Substitutions in a minibinder designed against a Burkholderia ubonensis acyl-CoA thioesterase

The target was an acyl-CoA thioesterase from Burkholderia ubonensis.

Target sequence: MKQGTILNISRRLVMSKDLNGSHRLFGGTILSWIDEQAYVEAISLLDADNVVTRYISEVEFISGAKVGDVVEVRTVFCKTGRTSITLKVEVFNFTTQKVIATANEVVMVNVDKSGLPLMCKQPHPSVNNDAS

Starting binder sequence: DEDEVEREIRAFSAVVRRARDRNPDPRQREAMDDLLRALRSPPPNVPDVRPRPARDGAIALEFTENGQRISFIFSPEALAAAQ

Folding the sequences together gives this model.
Amino acid sequence: MKQGTILNISRRLVMSKDLNGSHRLFGGTILSWIDEQAYVEAISLLDADNVVTRYISEVEFISGAKVGDVVEVRTVFCKTGRTSITLKVEVFNFTTQKVIATANEVVMVNVDKSGLPLMCKQPHPSVNNDAS
Amino acid sequence: DEDEVEREIRAFSAVVRRARDRNPDPRQREAMDDLLRALRSPPPNVPDVRPRPARDGAIALEFTENGQRISFIFSPEALAAAQ
């Protein structure tokens, strides 16, 4: 898989519990969306039974959302390591067409039932990508 | 295989429709209408709409829009409201 490949896109409705008392998105809610998206992508790409979040980079919170807005979360493949995958995650307000937040590095680690890192055997070979 | 996919689409459409009917917010209703439209008009070869479990009891409904794979995620709160 090439660095920079756009992966799955998820969408969800902003619910009243996602907002604070001033009707603005909680930063913790945005981080949970980032973490959830990265989790799902990591499970799929690593063919893992479970993954844990090791690292979420600095997140810039650029704009907000209101109840009823559709929020779109996008993942971009960065790289794989021996036990991990690194993703970029962007949170986009599909309704207002503005970026809500971006995390440039999210590192998910493949783990066993005890929570210890499992080595990925090999990154996917790139032979399938030669077909232009 | 098509019969199983069609049954799942029908069942999930019912969940979405119930959640939509109980939601007073027009933007949330519009997003659910978009999802219902996608469920009724699957791609010509094979419907690419299937529910999957997500974290913390949510359900993701995966479909294709303009060549891009999209997942719409329903929180446990939204699912409970639809039940």

All structures were computed, and each effect came from comparing predicted interfaces rather than from measurement.

Candidate 1 changed the binder from A to E at position 58 and E to L at position 65. In predicted binding, it was a step backward from the starting design, the first incumbent. No reliable complex emerged. Binder A58 had made no stable contact, but E65 had formed a salt bridge with target R11, which uncharged leucine cannot do.

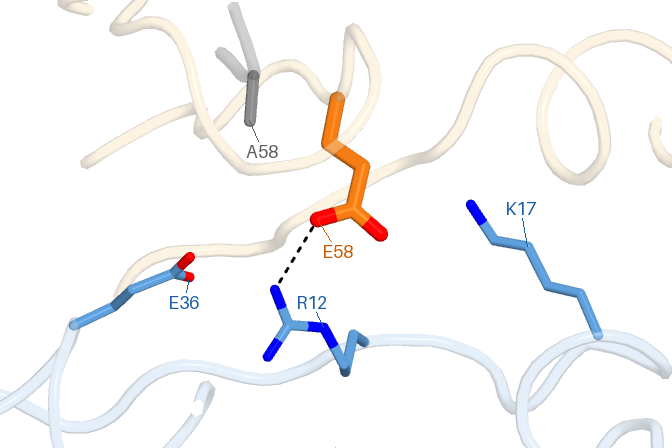
A to E at position 58 near target R12, K17 and E36, with the old side chain gray, the new one orange and target residues blue. Only one of the repeated predictions is pictured each time, with dashes for its possible hydrogen bonds; a bond that most other predictions lack is treated as absent in the text.

Candidate 2, R to E at position 27 and I to V at position 73, was predicted to reduce affinity. Its placement was uncertain. Binder R27, in helix 2, had only grazed target G68, while I73, in strand 3, had rested against target S10 and made a backbone hydrogen bond with R11. Valine keeps that backbone, so the shorter side chain or the charge reversal could have been responsible.

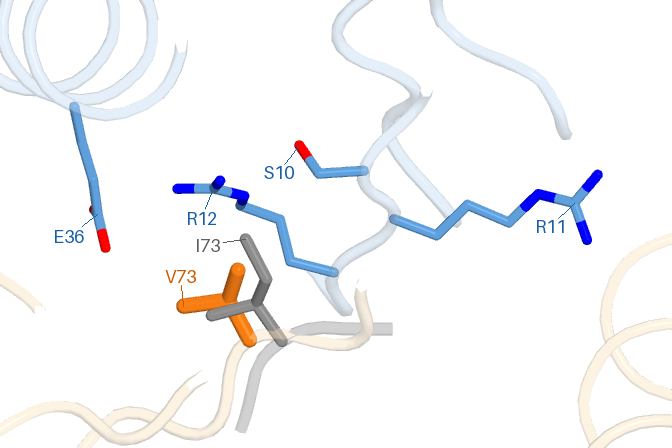
I to V at position 73, with target S10, R11, R12 and E36.

For candidate 3, R to G at position 69 and E to R at position 77, the prediction was likely worse binding. No binding mode was well defined. Binder R69 had paired its backbone with target I9, and E77, in helix 3, had lain against target K17. Flexible glycine may have loosened the strand, or arginine may have been repelled by the lysine.

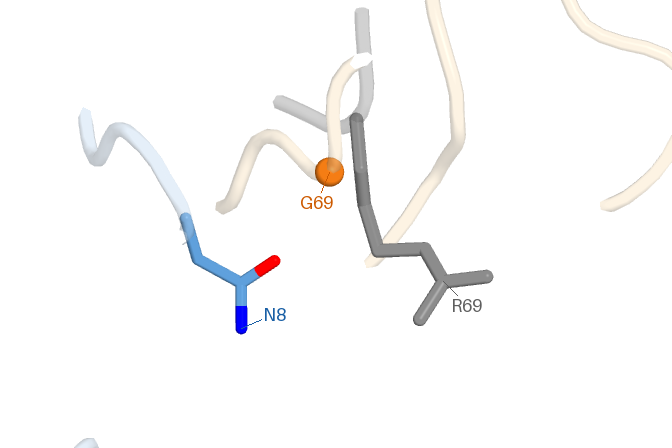
R to G at position 69, with target N8.

Candidate 4, F to I at position 72 and E to Q at position 77, lost to the incumbent in predicted binding. It could not be docked with confidence. The ring of binder F72 had lain against target R11 and R12, and isoleucine offers less flat surface for those long side chains. Glutamine also removed the negative charge near target K17.

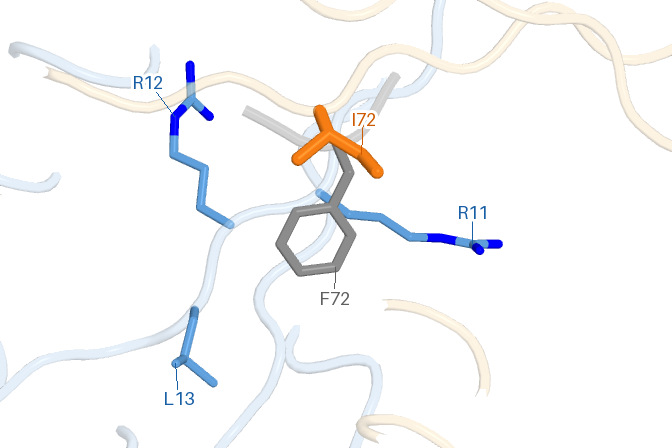
F to I at position 72, with target R11, R12 and L13.

Candidate 5, A to R at position 58 and F to S at position 72, was a setback for modelled binding. Its position on the target was unresolved. Since binder A58 had no lasting contact, the likelier cause was small, polar serine replacing the ring beside target R11 and R12.

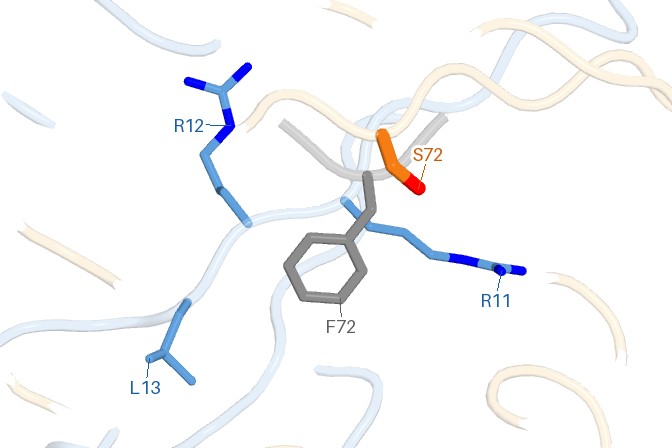
F to S at position 72, with target R11, R12 and L13.

Candidate 6, A to I at position 31 and R to D at position 69, was classed as affinity-neutral in the prediction. The binder moved on the target. Its A31 had brushed target L13, whereas I31 met target F94, and D69 kept only a faint contact with target I9 in place of the backbone bond. The new hydrophobic contact may have offset the lost pairing.

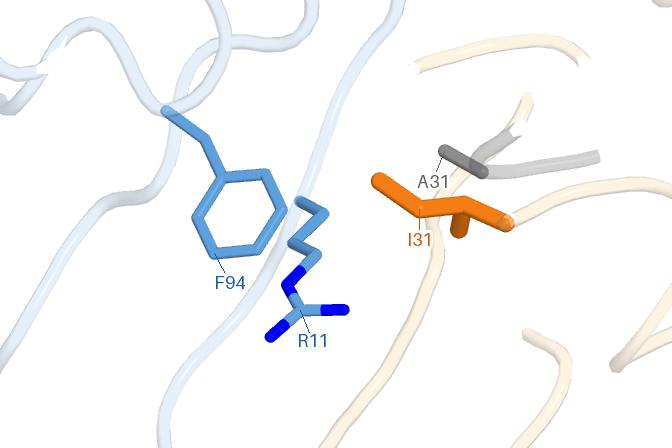
A to I at position 31 near target R11 and F94, with the old binder laid onto the new pose.

Candidate 7, E to L at position 65 and S to N at position 71, was expected to bind less well. No dependable arrangement was found. The salt bridge to target R11 was again ruled out. Binder S71 had made backbone hydrogen bonds with target I9 and R11 and touched S10, and asparagine, which favors strands less, may have disturbed that pairing.

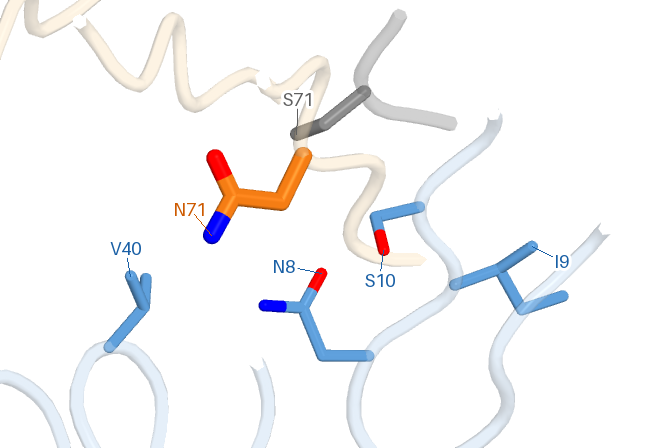
S to N at position 71, with target N8, I9, S10 and V40.

Candidate 8, Q to F at position 28 and E to R at position 65, fell behind in computed binding. The complex was poorly determined. Binder Q28 had hydrogen-bonded to the backbone of target V14 and contacted G68. Phenylalanine may have been too bulky there, and arginine at 65 replaced a partner for target R11 with a like charge.

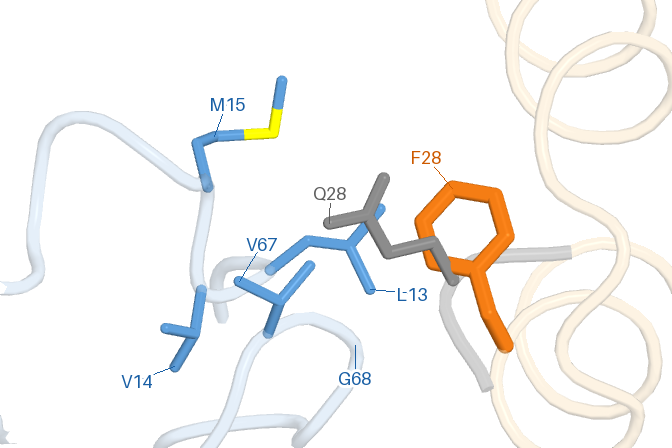
Q to F at position 28 near target V14, V67 and G68, with the variant laid onto the earlier design's pose.

Candidate 9, F to N at position 72 and E to G at position 77, was a step down in predicted binding. It had no credible placement. The binder gave up both its ring against target R11 and R12 and its side chain against K17, and glycine may also have destabilized helix 3.

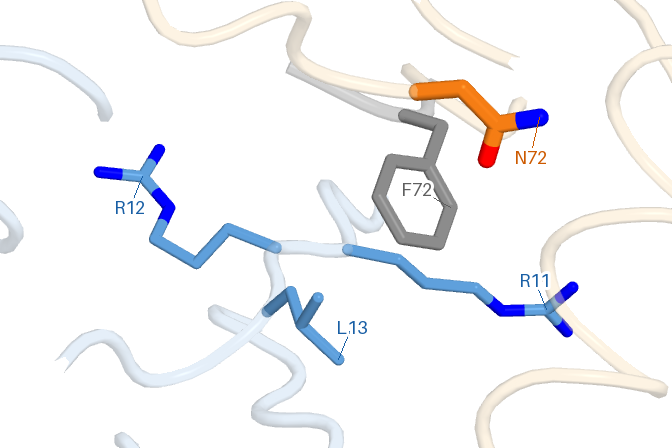
F to N at position 72, with target R11, R12 and L13.

Candidate 10, Q to D at position 28 and Q to I at position 68, was modelled as affinity-reducing. Its orientation remained unclear. The two binder glutamines had hydrogen-bonded to the target backbone at V14 and L7, respectively. Aspartate is shorter and charged, and isoleucine has no polar side-chain atoms, so either bond may have been lost.

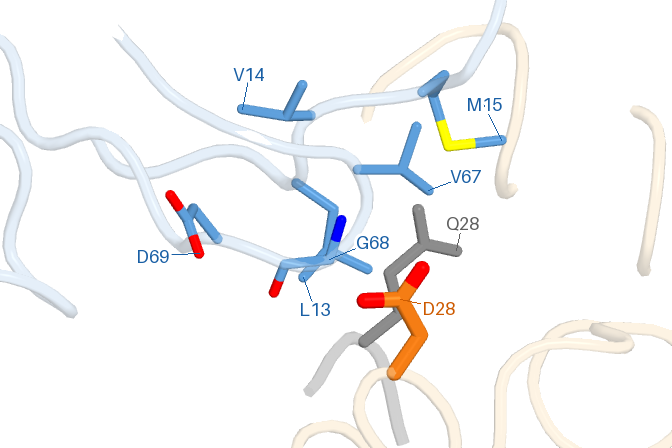
Q to D at position 28 near target V14, G68 and D69, with the variant laid onto the earlier design's pose.

For candidate 11, R to A at position 27 and I to E at position 70, weaker binding was the likely prediction. No trustworthy complex resulted. Binder R27 had made only marginal contact, but I70 had sat against target I9 and R11. A charged group plausibly suited the hydrophobic I9 poorly.

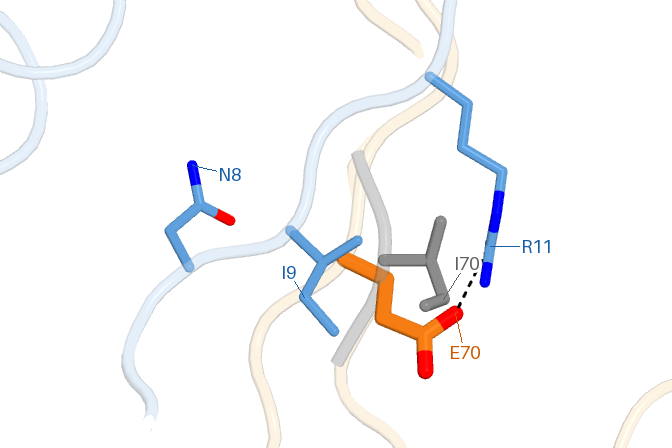
I to E at position 70, with target N8, I9 and R11.

Candidate 12, R to A at position 27 and Q to A at position 28, roughly tied with the incumbent in predicted binding. The binder repositioned, and neither alanine held a contact, so the links to target V14 and G68 appeared dispensable. Tolerance of A27 here also pointed to E70 as the likelier problem in candidate 11.

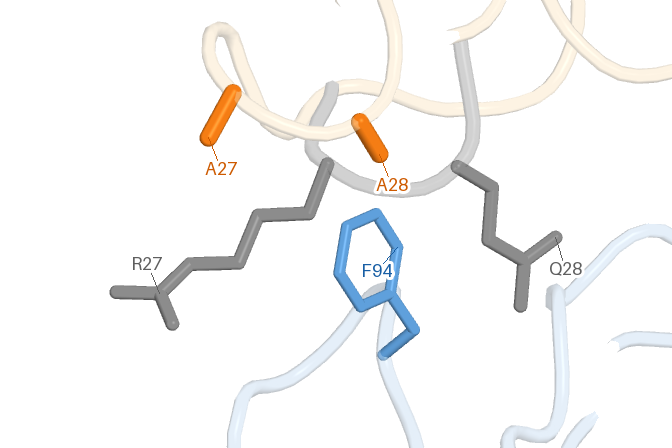
R to A at position 27 and Q to A at position 28 near target F94, with the old binder laid onto the new pose.

Candidate 13, F to D at position 72 and E to I at position 77, was a step backward in expected binding. Its docking was ambiguous. Aspartate might have attracted target R11 and R12, but charge apparently did not compensate for losing the ring and, at 77, the glutamate beside target K17.

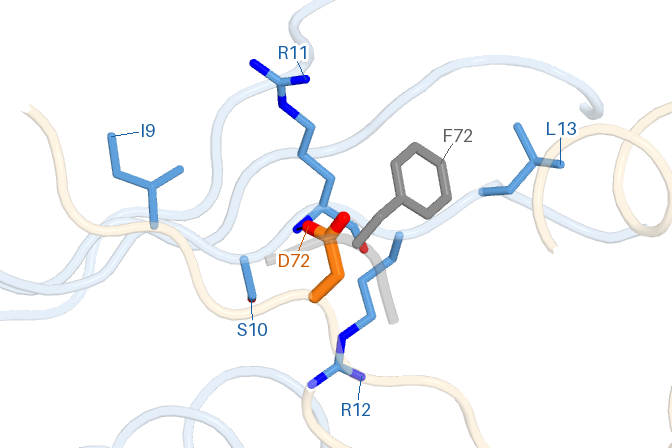
F to D at position 72, with target I9, S10, R11, R12 and L13.

Candidate 14, D to E at position 25 and P to R at position 47, was predicted to be strongly affinity-enhancing and became the incumbent. Both substitutions lay in binder loops. D25 had rested on target V67, whereas E25 only skimmed target S16, and position 47 had no stable contact before or after. The binder settled differently: its Q68 lost the bond to target L7 and its I73 left S10, while its F72 now also reached L13 and V70. This broader hydrophobic contact may have helped, but the substitutions' own contacts did not explain the gain.

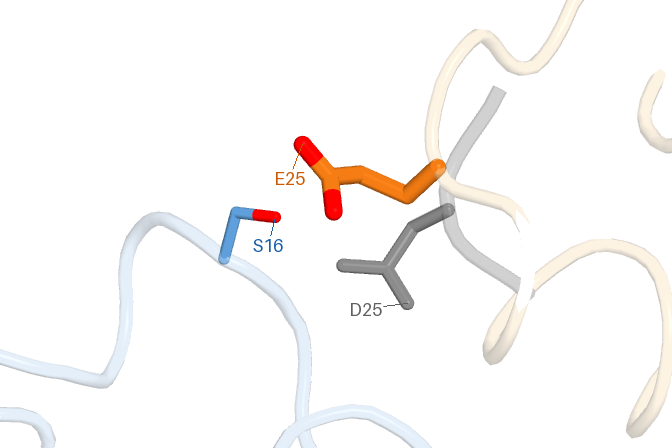
D to E at position 25 near target S16, with the old binder laid onto the new pose.

Candidate 15, A to V at position 31 and F to T at position 72, was expected to bind far worse than the new incumbent. Binder V31 contacted target L13 just as alanine had. T72, however, kept only target R11, losing R12, L13 and V70, which suggested that the missing ring was the main cost.

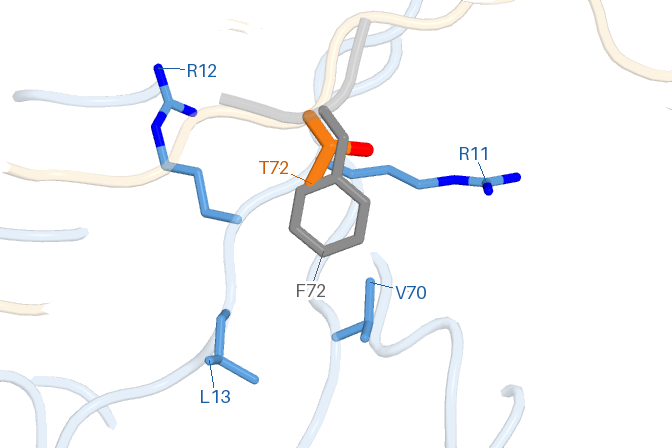
F to T at position 72, with target R11, R12, L13 and V70.

Candidate 16, Q to A at position 28 and A to S at position 58, won by a wide margin in predicted binding and became the incumbent. Binder Q28 had by then been contacting target M15 and V67 and hydrogen-bonding to S16. A28 barely reached M15 and V67, and position 58 still had no stable contact. Elsewhere, binder R27 gained target K66, F74 gained L13 and L79 gained M15, while E77 left K17. The smaller residue at 28 may have let these neighbors approach, although it had brought no gain in candidate 12, on the earlier background, and S58 may have contributed.

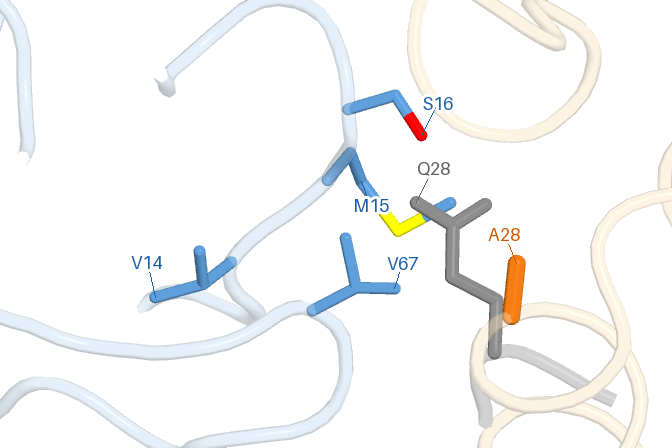
Q to A at position 28, with target V14, M15, S16 and V67.

Candidate 17, R to V at position 29 and A to L at position 54, was a large step backward in modelled binding. Neither binder position, in helix 2 and strand 1 respectively, engaged the target consistently before or after, so the contacts offered no explanation.

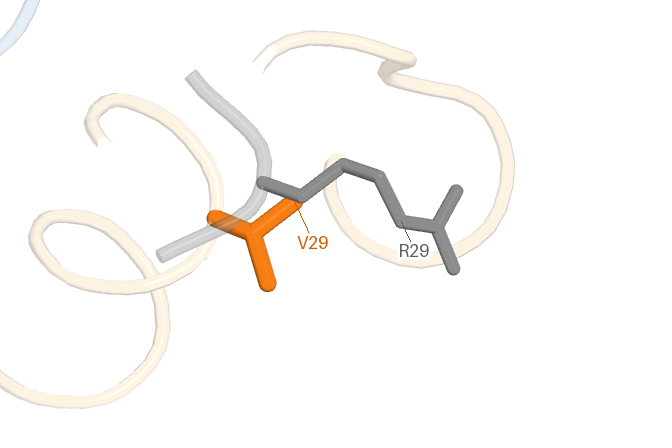
R to V at position 29, with no target residue close enough to be drawn.

Candidate 18, A to L at position 31 and L to W at position 79, was predicted to be strongly affinity-reducing. Binder L31 kept target L13 and added V70, and W79 kept M15 and added L13. Binder S71 also gained target S10, but R27 lost its close fit against K66 and V67, and F72 lost R12. The added bulk around target L13 may have displaced more valuable contacts.

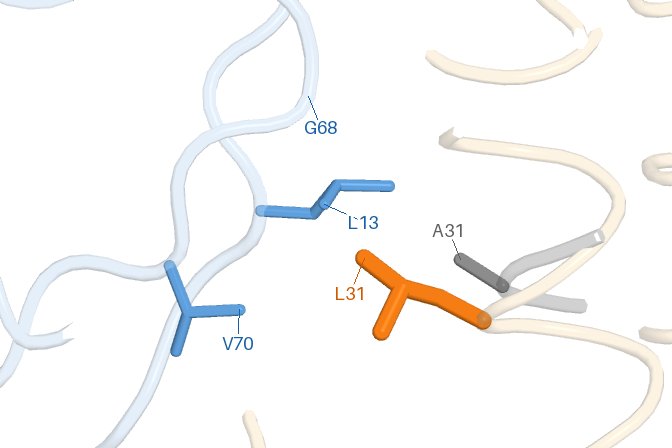
A to L at position 31 near target L13, G68 and V70, with the old binder laid onto the new pose.

Candidate 16 was therefore the best design, with a confidently modelled interface and far better predicted binding than the start. It carried D to E at position 25, Q to A at position 28, P to R at position 47 and A to S at position 58.

Its sequence was: DEDEVEREIRAFSAVVRRARDRNPEPRAREAMDDLLRALRSPPPNVRDVRPRPARDGSIALEFTENGQRISFIFSPEALAAAQ

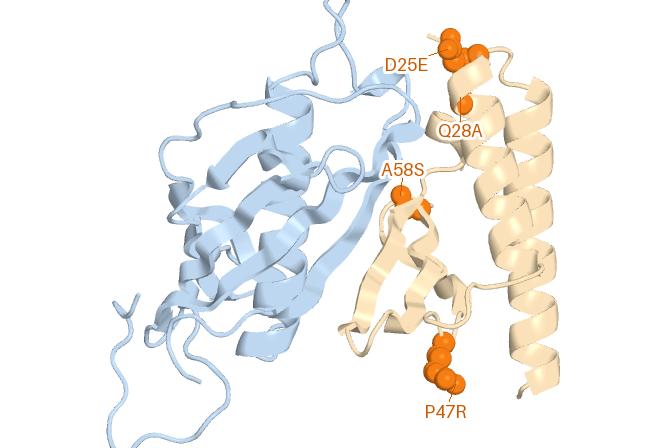
The whole final complex, with the target pale blue, the binder pale orange and side chains that differ from the start as orange spheres.

Because substitutions came in pairs, preferences at single positions remained inferences. The predictions favored a binder strand paired with the target strand at I9 and R11, through the backbones of binder S71 and I73. Along that strand they favored hydrophobic side chains: I70 against target I9 and R11, F74 against L13, and above all an aromatic ring at 72, spanning R11, R12, L13 and V70. Binder Q68 added contact with target I9, and an acidic residue at 65 paired with target R11.

On the binder's helices, the favored design had alanine at 28 and 31, L79 against target M15, and R27 against target K66 and V67, with a hydrogen bond to the V67 backbone and a salt bridge to D69. The predictions argued against smaller or polar replacements for F72, a charge at 70, loss of the acid at 65, and enlarging 31 and 79 together. They also cautioned against treating positions without target contacts as free to change.